# Design review: a minibinder for an HTH marR-type domain-containing protein

Target sequence: MNPQESRAWLGLVSVSQLLPHALDSQLLRDSELTHFEFTVLSALYVAPDSTLRMSKLAEETAATLPRLSHVCTRMGKRNLLERVPSAEDKRATDVVLTSAGRRLFIRSIPKHIELVRKLVIDALTPAQLDALAEISEVIGARLEGYEPA

Starting binder: DDEDEDDRYELIAAIIFIFFFIIMRSDDGDEEDYREIIEEAREMVEEIFDNERVKRAANDFLDVIKDYSPEAVAEWAVYLIMLIAYFMRRRRR

The two are predicted to dock like this:
Amino acid sequence: MNPQESRAWLGLVSVSQLLPHALDSQLLRDSELTHFEFTVLSALYVAPDSTLRMSKLAEETAATLPRLSHVCTRMGKRNLLERVPSAEDKRATDVVLTSAGRRLFIRSIPKHIELVRKLVIDALTPAQLDALAEISEVIGARLEGYEPA
Amino acid sequence: DDEDEDDRYELIAAIIFIFFFIIMRSDDGDEEDYREIIEEAREMVEEIFDNERVKRAANDFLDVIKDYSPEAVAEWAVYLIMLIAYFMRRRRR
Repeated sequence: MNPQESRAWLGLVSVSQLLPHALDSQLLRDSELTHFEFTVLSALYVAPDSTLRMSKLAEETAATLPRLSHVCTRMGKRNLLERVPSAEDKRATDVVLTSAGRRLFIRSIPKHIELVRKLVIDALTPAQLDALAEISEVIGARLEGYEPA
Repeated sequence: DDEDEDDRYELIAAIIFIFFFIIMRSDDGDEEDYREIIEEAREMVEEIFDNERVKRAANDFLDVIKDYSPEAVAEWAVYLIMLIAYFMRRRRR
């Protein structure tokens, strides 16, 4: 790996470690949510009827089913979502966003976006934003096609 | 699947409607009228959209934003529309 490649890679690694920590801290402080819980709420919010199969939600949040199940149990105790048997397959579980969960998610957005603007958006020029979007799309496509063993 | 896409398009339409309705009605910047504008938006959503799931989601959105400024509404609308479009694109694969 040459110096240019090393700088790019180490920069990406650094951002990938620091950014989730900052987002998690803000969401815990302002909304009593972890970043992963916020991700679960956002995936459900945009889903048809605010409902996703448990397996699909795990895929969309890049989580294992056991991790997701544990988190859904905690969020359920807070009345943010419910788990119900799927209408199509009684052995499968659907996750349904409640009105309380929907309202918490919507309420969490302004302060969250404020931080995203401060840390990322406002730090970059228009040309850098275009480059970031292009780079993220290329790398994201590779990651989505990657199947871990 | 077509039913799932209809709900998403209708939710997108509801968010876009709420955003433009509030912005067009809030042009004068009268903060005391803002809560009245929110209730008018609620009435219009009830008249325009028949899907109870979409209306419930739109009402939850209105309930939250009534305590914020029209500028904050713009940030929400853009973010939510982009989020919905993002997940719709990923699911087409």

All structures and binding effects described here were computed, not measured.

## Tyr68 to Ile

With binder Tyr68 changed to Ile, predicted binding went down relative to the starting design. The loop tyrosine had only grazed target Arg107 and Pro110, and the variant could not be placed reliably on the target. Such marginal contact did little to explain the loss, and the starting design was kept.

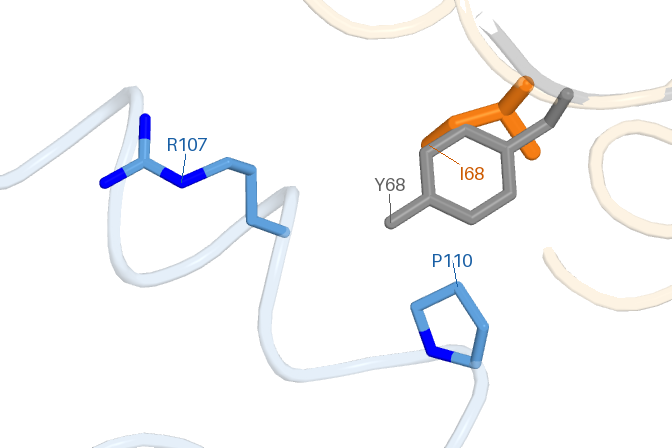
Tyr68 to Ile beside target Arg107 and Pro110, with the old side chain in gray, the new one in orange and target residues in blue. Here and below, any dashes link polar atoms that lie close in one sampled model; some don't hold up in repeat predictions, and the text doesn't count them.

## Asp4 to Val, Tyr79 to Trp and Arg91 to His

Substituting Asp4 to Val, Tyr79 to Trp and Arg91 to His was predicted to make the binder less potent than the starting design. Asp4, in helix 1, had touched target Pro48. In helix 4, Tyr79 had rested on target Ile109 and Ile113, and Arg91 had formed a salt bridge with target Glu60. No dependable complex emerged. A bulkier ring or the shorter, mostly neutral histidine could have been responsible, but the effects were not separated.

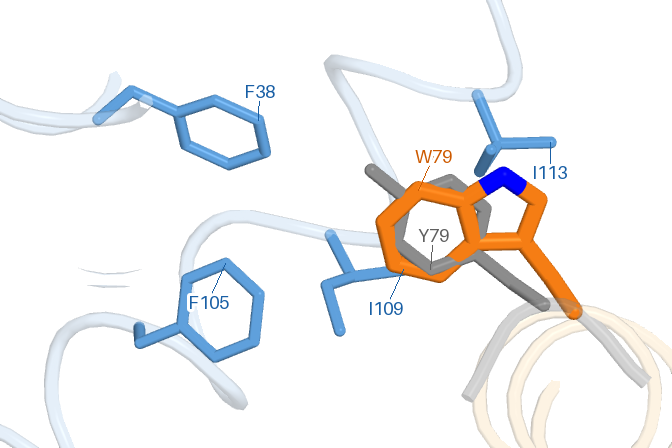
Tyr79 to Trp with target Phe38, Phe105, Ile109 and Ile113.

## Asp7 to Arg and Val64 to Trp

The binder was modified by Asp7 to Arg and Val64 to Trp, and its predicted affinity fell sharply, leaving its position on the target uncertain. Asp7, in helix 1, had barely reached target Asp49, whereas Val64, in helix 3, had nestled against target Arg103, Ile106 and Arg107. Crowding by tryptophan was a plausible cause, though the charge reversal may have contributed.

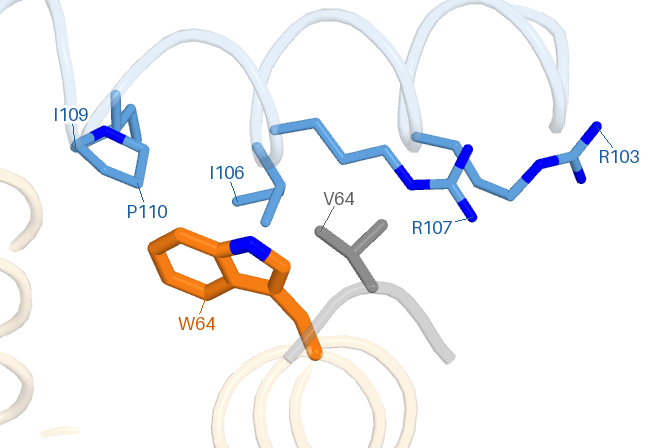
Val64 to Trp with target Arg103, Ile106, Arg107, Ile109 and Pro110.

## Leu83 to His

What Leu83 to His did to predicted binding was to lower it. This helix 4 leucine had lain against target Ser42, Val46 and Phe105, and the variant had no well-defined binding mode. A polar imidazole probably suited that largely hydrophobic patch poorly, since burying its nitrogens without hydrogen-bond partners is costly.

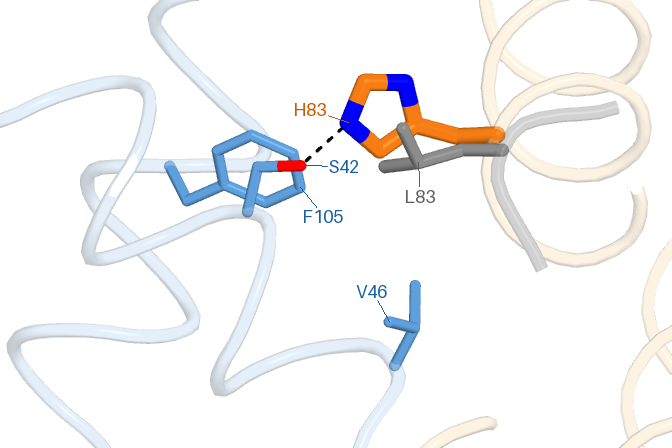
Leu83 to His with target Ser42, Val46 and Phe105.

## Ile84 to Val and Phe87 to Leu

Ile84 to Val with Phe87 to Leu left the binder less potent in the prediction than the starting design, still the best so far. Both helix 4 residues had contacted target Val46, and Phe87 had also reached target Ala43 and Glu60. Although both substitutions preserved hydrophobic character, the variant found no convincing placement, and the old contacts did not reveal why.

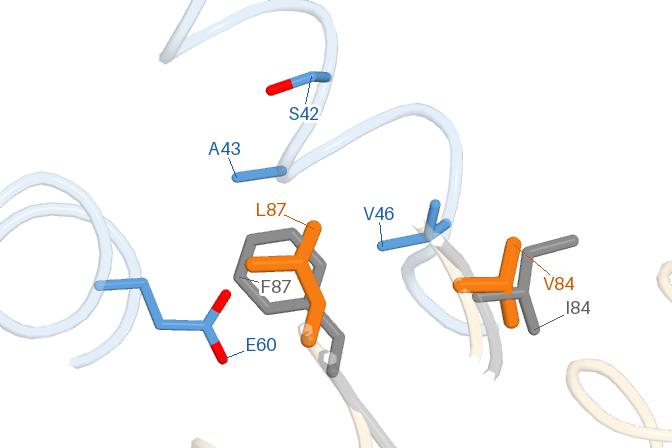
Ile84 to Val and Phe87 to Leu with target Ser42, Ala43, Val46 and Glu60.

## Asp60 to Asn and Glu75 to Arg

The next variant carried Asp60 to Asn and Glu75 to Arg, and its computed affinity dropped steeply. Binder Asp60, in helix 3, had hydrogen-bonded to target Ser99 and formed salt bridges with target Arg102 and Arg103. Glu75, in helix 4, had paired with target Arg117. The new complex was too uncertain to interpret, but neutralizing one acid and reversing the other likely made a poor match for these arginines.

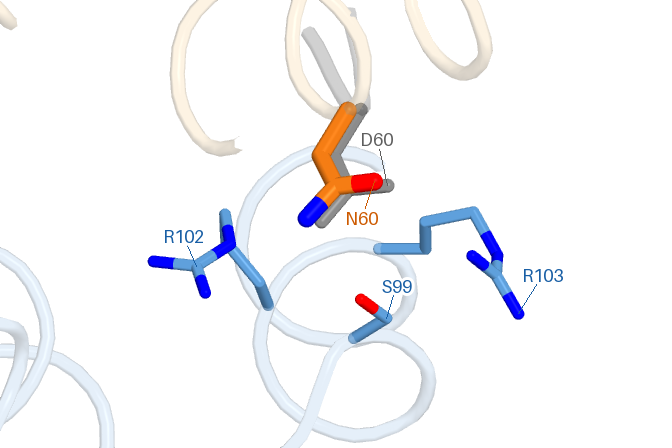
Asp60 to Asn with target Ser99, Arg102 and Arg103, the variant being overlaid on the earlier design's pose.

## Ile84 to Ala

With Ile84 to Ala alone, predicted binding went up, and this variant became the best design so far. Alanine still touched target Val46, as isoleucine had. Elsewhere, binder Tyr68 settled onto target Pro110, Asp4 left target Pro48, and Arg56 no longer sat close to the like charge of target Arg102. A methyl group may have let the helix seat better. Alanine also favors helices more than isoleucine or the previously tried valine, both of which are β-branched.

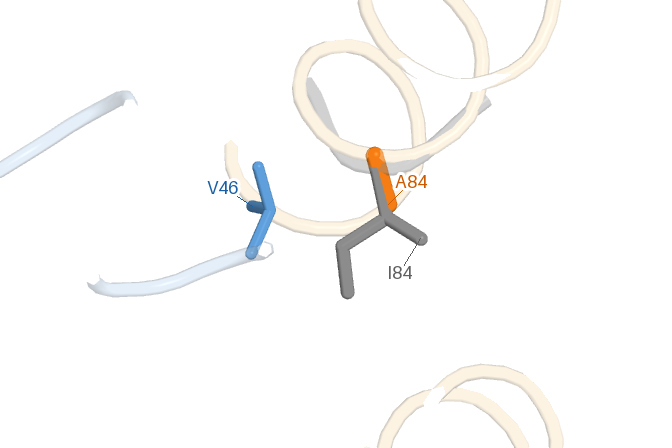
Ile84 to Ala with target Val46.

## Asp60 to Gln and Phe87 to Trp

Asp60 to Gln and Phe87 to Trp were expected to render the binder much less potent than the best design so far, and no trustworthy complex was obtained. Glutamine lacked the charge with which Asp60 had engaged target Arg102 and Arg103, while tryptophan added bulk where Phe87 had met target Ala43, Val46 and Glu60. Either could have hurt, although this was the second large loss to involve neutralizing Asp60.

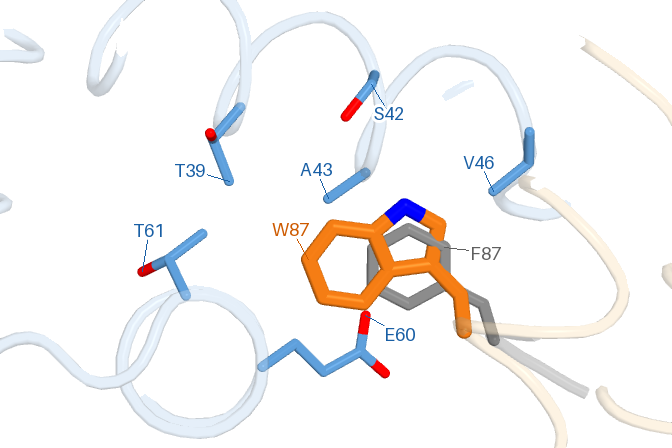
Phe87 to Trp with target Thr39, Ser42, Ala43, Val46, Glu60 and Thr61.

## Glu75 to Ala and Trp76 to Gln

Through Glu75 to Ala and Trp76 to Gln, both in helix 4, the binder's modeled affinity rose, and the pair was carried forward. Ala75 gave up the glutamate's salt bridge with target Arg117 and its contact with target Ile113. Gln76 kept the tryptophan's contacts with target Ile106 and Ile109, lost target Pro110, and hydrogen-bonded to the backbone of Ile106, as Trp76 had in the starting design. The slimmer side chains may have fitted more easily. Neither could be credited alone, but the Arg117 salt bridge was evidently dispensable.

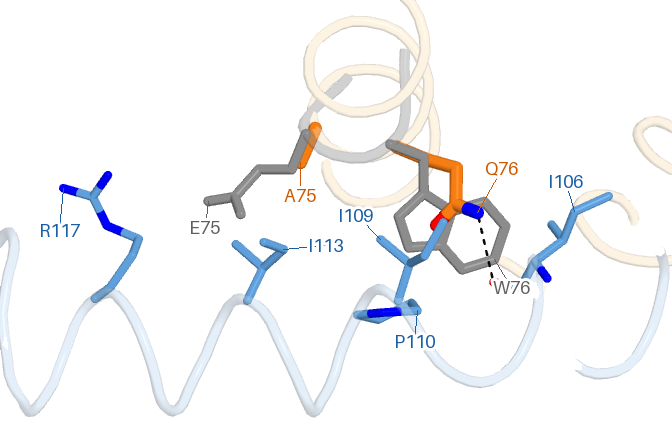
Glu75 to Ala and Trp76 to Gln with target Ile106, Ile109, Pro110, Ile113 and Arg117.

## Phe21 to Tyr, Ala75 to Leu and Phe87 to Lys

When Phe21 to Tyr, Ala75 to Leu and Phe87 to Lys were combined, predicted binding went up, and all three joined the best design so far. Position 21, in helix 1, had no lasting contact with the target before or after. Leu75 reached target Pro110, which alanine had not. Binder Ala72 and Gln76 also gained contact with that proline, and Tyr68 with target Arg107.

Lys87 lost the phenylalanine's contacts with target Ser42 and Ala43 but stayed against Val46 and formed a salt bridge with target Glu60, from which binder Arg91 withdrew. Lysine plausibly suited this mixed surface by offering both a hydrocarbon stem and a charged tip, which the earlier leucine and tryptophan could not. Its share of the gain remained unknown.

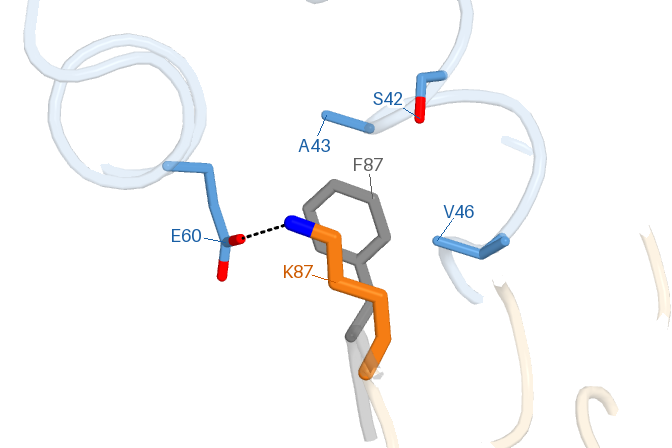
Phe87 to Lys with target Ser42, Ala43, Val46 and Glu60.

## Asp63 to Ala

Asp63 to Ala left the binder about as potent, by prediction, as the best design so far, and was not adopted. The helix 3 aspartate had formed a salt bridge with target Arg103, which alanine only brushed. Binder Arg53 also lost its salt bridge with target Asp49. Both pairings appeared expendable, the first perhaps because binder Asp60 already supplied a countercharge for Arg103.

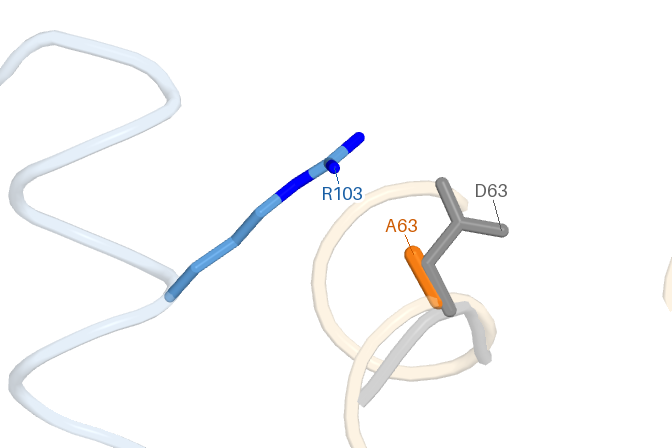
Asp63 to Ala with target Arg103.

## Leu75 to Phe and Arg90 to Glu

The binder was altered by Leu75 to Phe and Arg90 to Glu, and its expected affinity fell a long way, with no credible docking. Leu75 had rested on target Pro110, and Arg90, late in helix 4, had paired with target Glu144. Replacing that attraction with repulsion was a likely cause, though a rigid ring at position 75 might also have fitted badly.

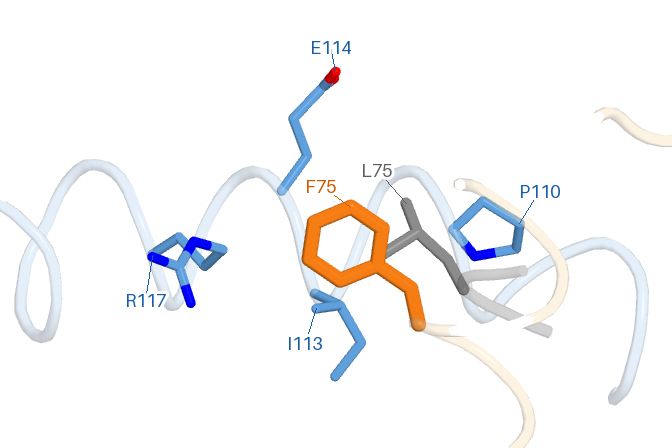
Leu75 to Phe with target Pro110, Ile113, Glu114 and Arg117.

## Ala57 to Val

With Ala57 to Val in helix 3, predicted binding stayed about where it was, and alanine was retained. Valine kept the contact with target Arg102 and added one with target Tyr45. However, binder Ile15 lost Tyr45, Arg8 lost target Pro48, and Arg53 lost its salt bridge with target Asp49. The extra bulk seemed to exchange one set of contacts for another.

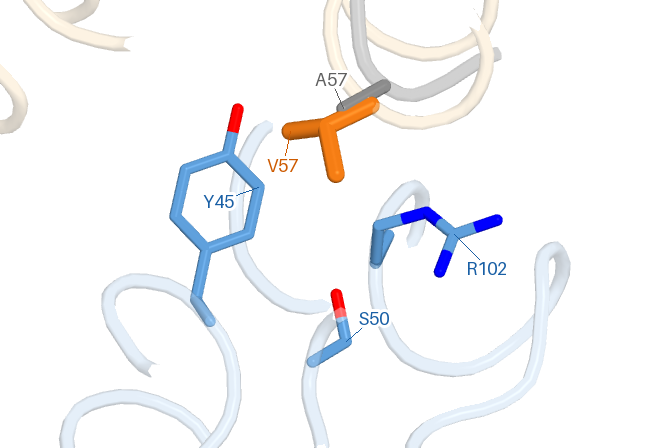
Ala57 to Val with target Tyr45, Ser50 and Arg102.

## Arg53 to Met, Asp60 to Gln and Arg89 to Glu

Together, Arg53 to Met, Asp60 to Gln and Arg89 to Glu were predicted to make the binder far less potent than the best design so far. These residues had formed salt bridges with target Asp49, the target's Arg102 and Arg103, and target Glu137, respectively. The variant's placement was unresolved. Since the Arg53 bridge had already lapsed without penalty, suspicion fell more on neutralizing Asp60 and on putting an acid opposite Glu137.

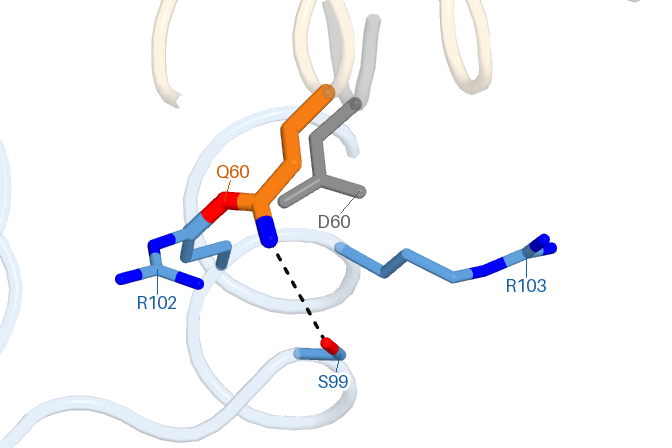
Asp60 to Gln with target Ser99, Arg102 and Arg103.

## Asp4 to Trp and Arg89 to Lys

After Asp4 to Trp and Arg89 to Lys, the binder's computed affinity held roughly steady, and neither substitution was kept. Tryptophan touched target Pro48, as aspartate had, while Lys89 retained the positive charge but not the salt bridge with target Glu137. Unless the effects canceled, neither the size of residue 4 nor that bridge mattered much.

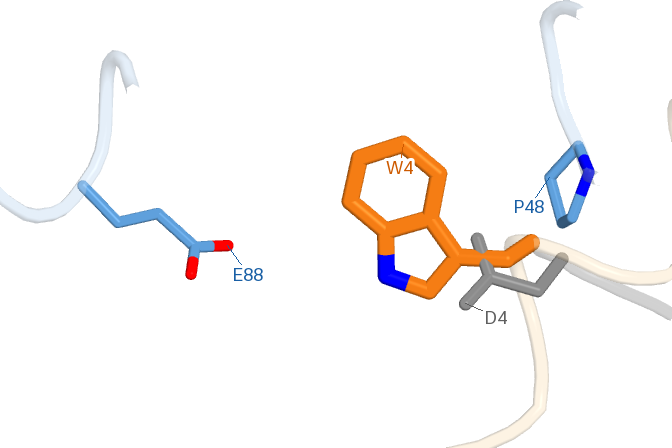
Asp4 to Trp with target Pro48 and Glu88.

## Gln76 to Met

Gln76 to Met made little difference to predicted binding, so glutamine stayed. Methionine lay against target Ile106 and Pro110 but lacked the contact with Ile109 and the hydrogen bond to the Ile106 backbone. Binder Tyr68 also left Pro110, and the salt bridge from Arg53 to target Asp49 lapsed. The hydrogen bond thus appeared optional, and a slender, flexible side chain may have been sufficient.

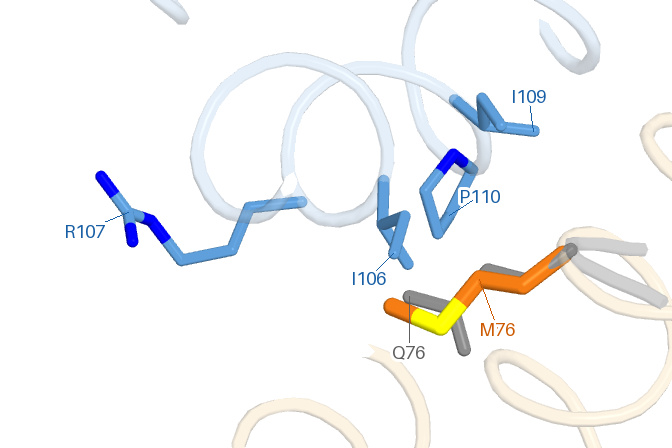
Gln76 to Met with target Ile106, Arg107, Ile109 and Pro110.

## Arg8 to Ile

Arg8 to Ile, in helix 1, was predicted to make the binder more potent than the best design so far, and was adopted. Arginine had touched target Pro48 and hydrogen-bonded to the backbone of target Val46. Isoleucine instead lay across Val46, Ala47 and Pro48, a nonpolar stretch that probably favored a hydrophobic partner. Binder Arg91 gained hydrogen bonds to the backbones of target Ala43 and Val46 and returned to target Glu60, which may also have helped. Arg53 again lost its salt bridge with target Asp49.

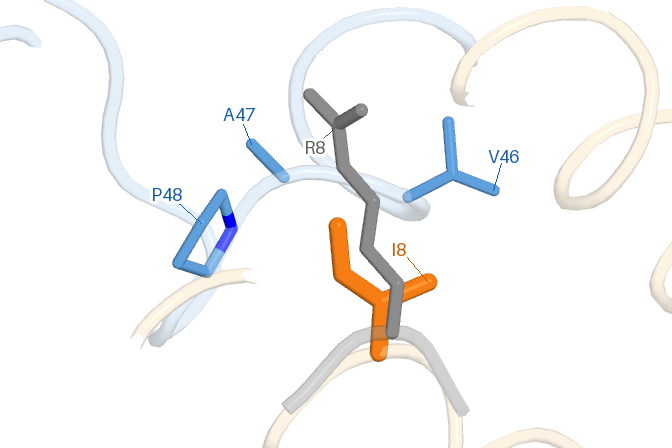
Arg8 to Ile with target Val46, Ala47 and Pro48.

## The final design

The Arg8 to Ile variant was the best overall, with a confidently modeled interface and far better predicted binding than the starting design. Its net substitutions were Arg8 to Ile, Phe21 to Tyr, Glu75 to Leu, Trp76 to Gln, Ile84 to Ala and Phe87 to Lys.

Final sequence: DDEDEDDIYELIAAIIFIFFYIIMRSDDGDEEDYREIIEEAREMVEEIFDNERVKRAANDFLDVIKDYSPEAVALQAVYLIMLAAYKMRRRRR

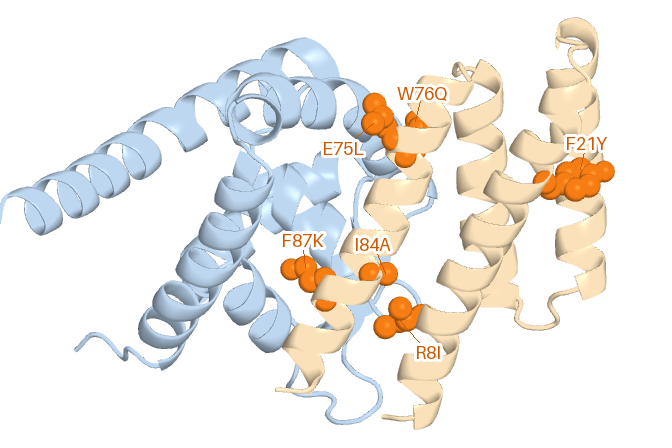
The final complex, with the target in pale blue, the binder in pale orange and side chains that differ from the start as orange spheres.

## What this target wants from a binder

The predictions favored a hydrophobic interface built from moderately sized side chains and flanked by complementary charges. Around target Val46, they favored binder Ile8, Leu83 and a small Ala84, each supported by a single-substitution comparison. Along target Ile106, Ile109, Pro110 and Ile113, the interface was carried by binder Phe61, Val64, Tyr68, Leu75, Gln76, Tyr79 and Leu80. Methionine served equally at 76, while Phe61 and Leu80 were never varied.

The favored charges were an aspartate at binder position 60 facing target Arg102 and Arg103, Lys87 and Arg91 facing target Glu60, and Arg90 facing target Glu144. Every variant lacking Asp60 fared far worse, although each carried other substitutions. The salt bridges from binder positions 53, 63, 75 and 89 appeared dispensable.

The predictions argued against histidine at binder position 83 and isoleucine at 68. Less certainly, because these were tested only in combination, they disfavored tryptophan at 64, 79 or 87, phenylalanine at 75, and charge reversals at 75, 89 or 90 that placed like charges opposite each other.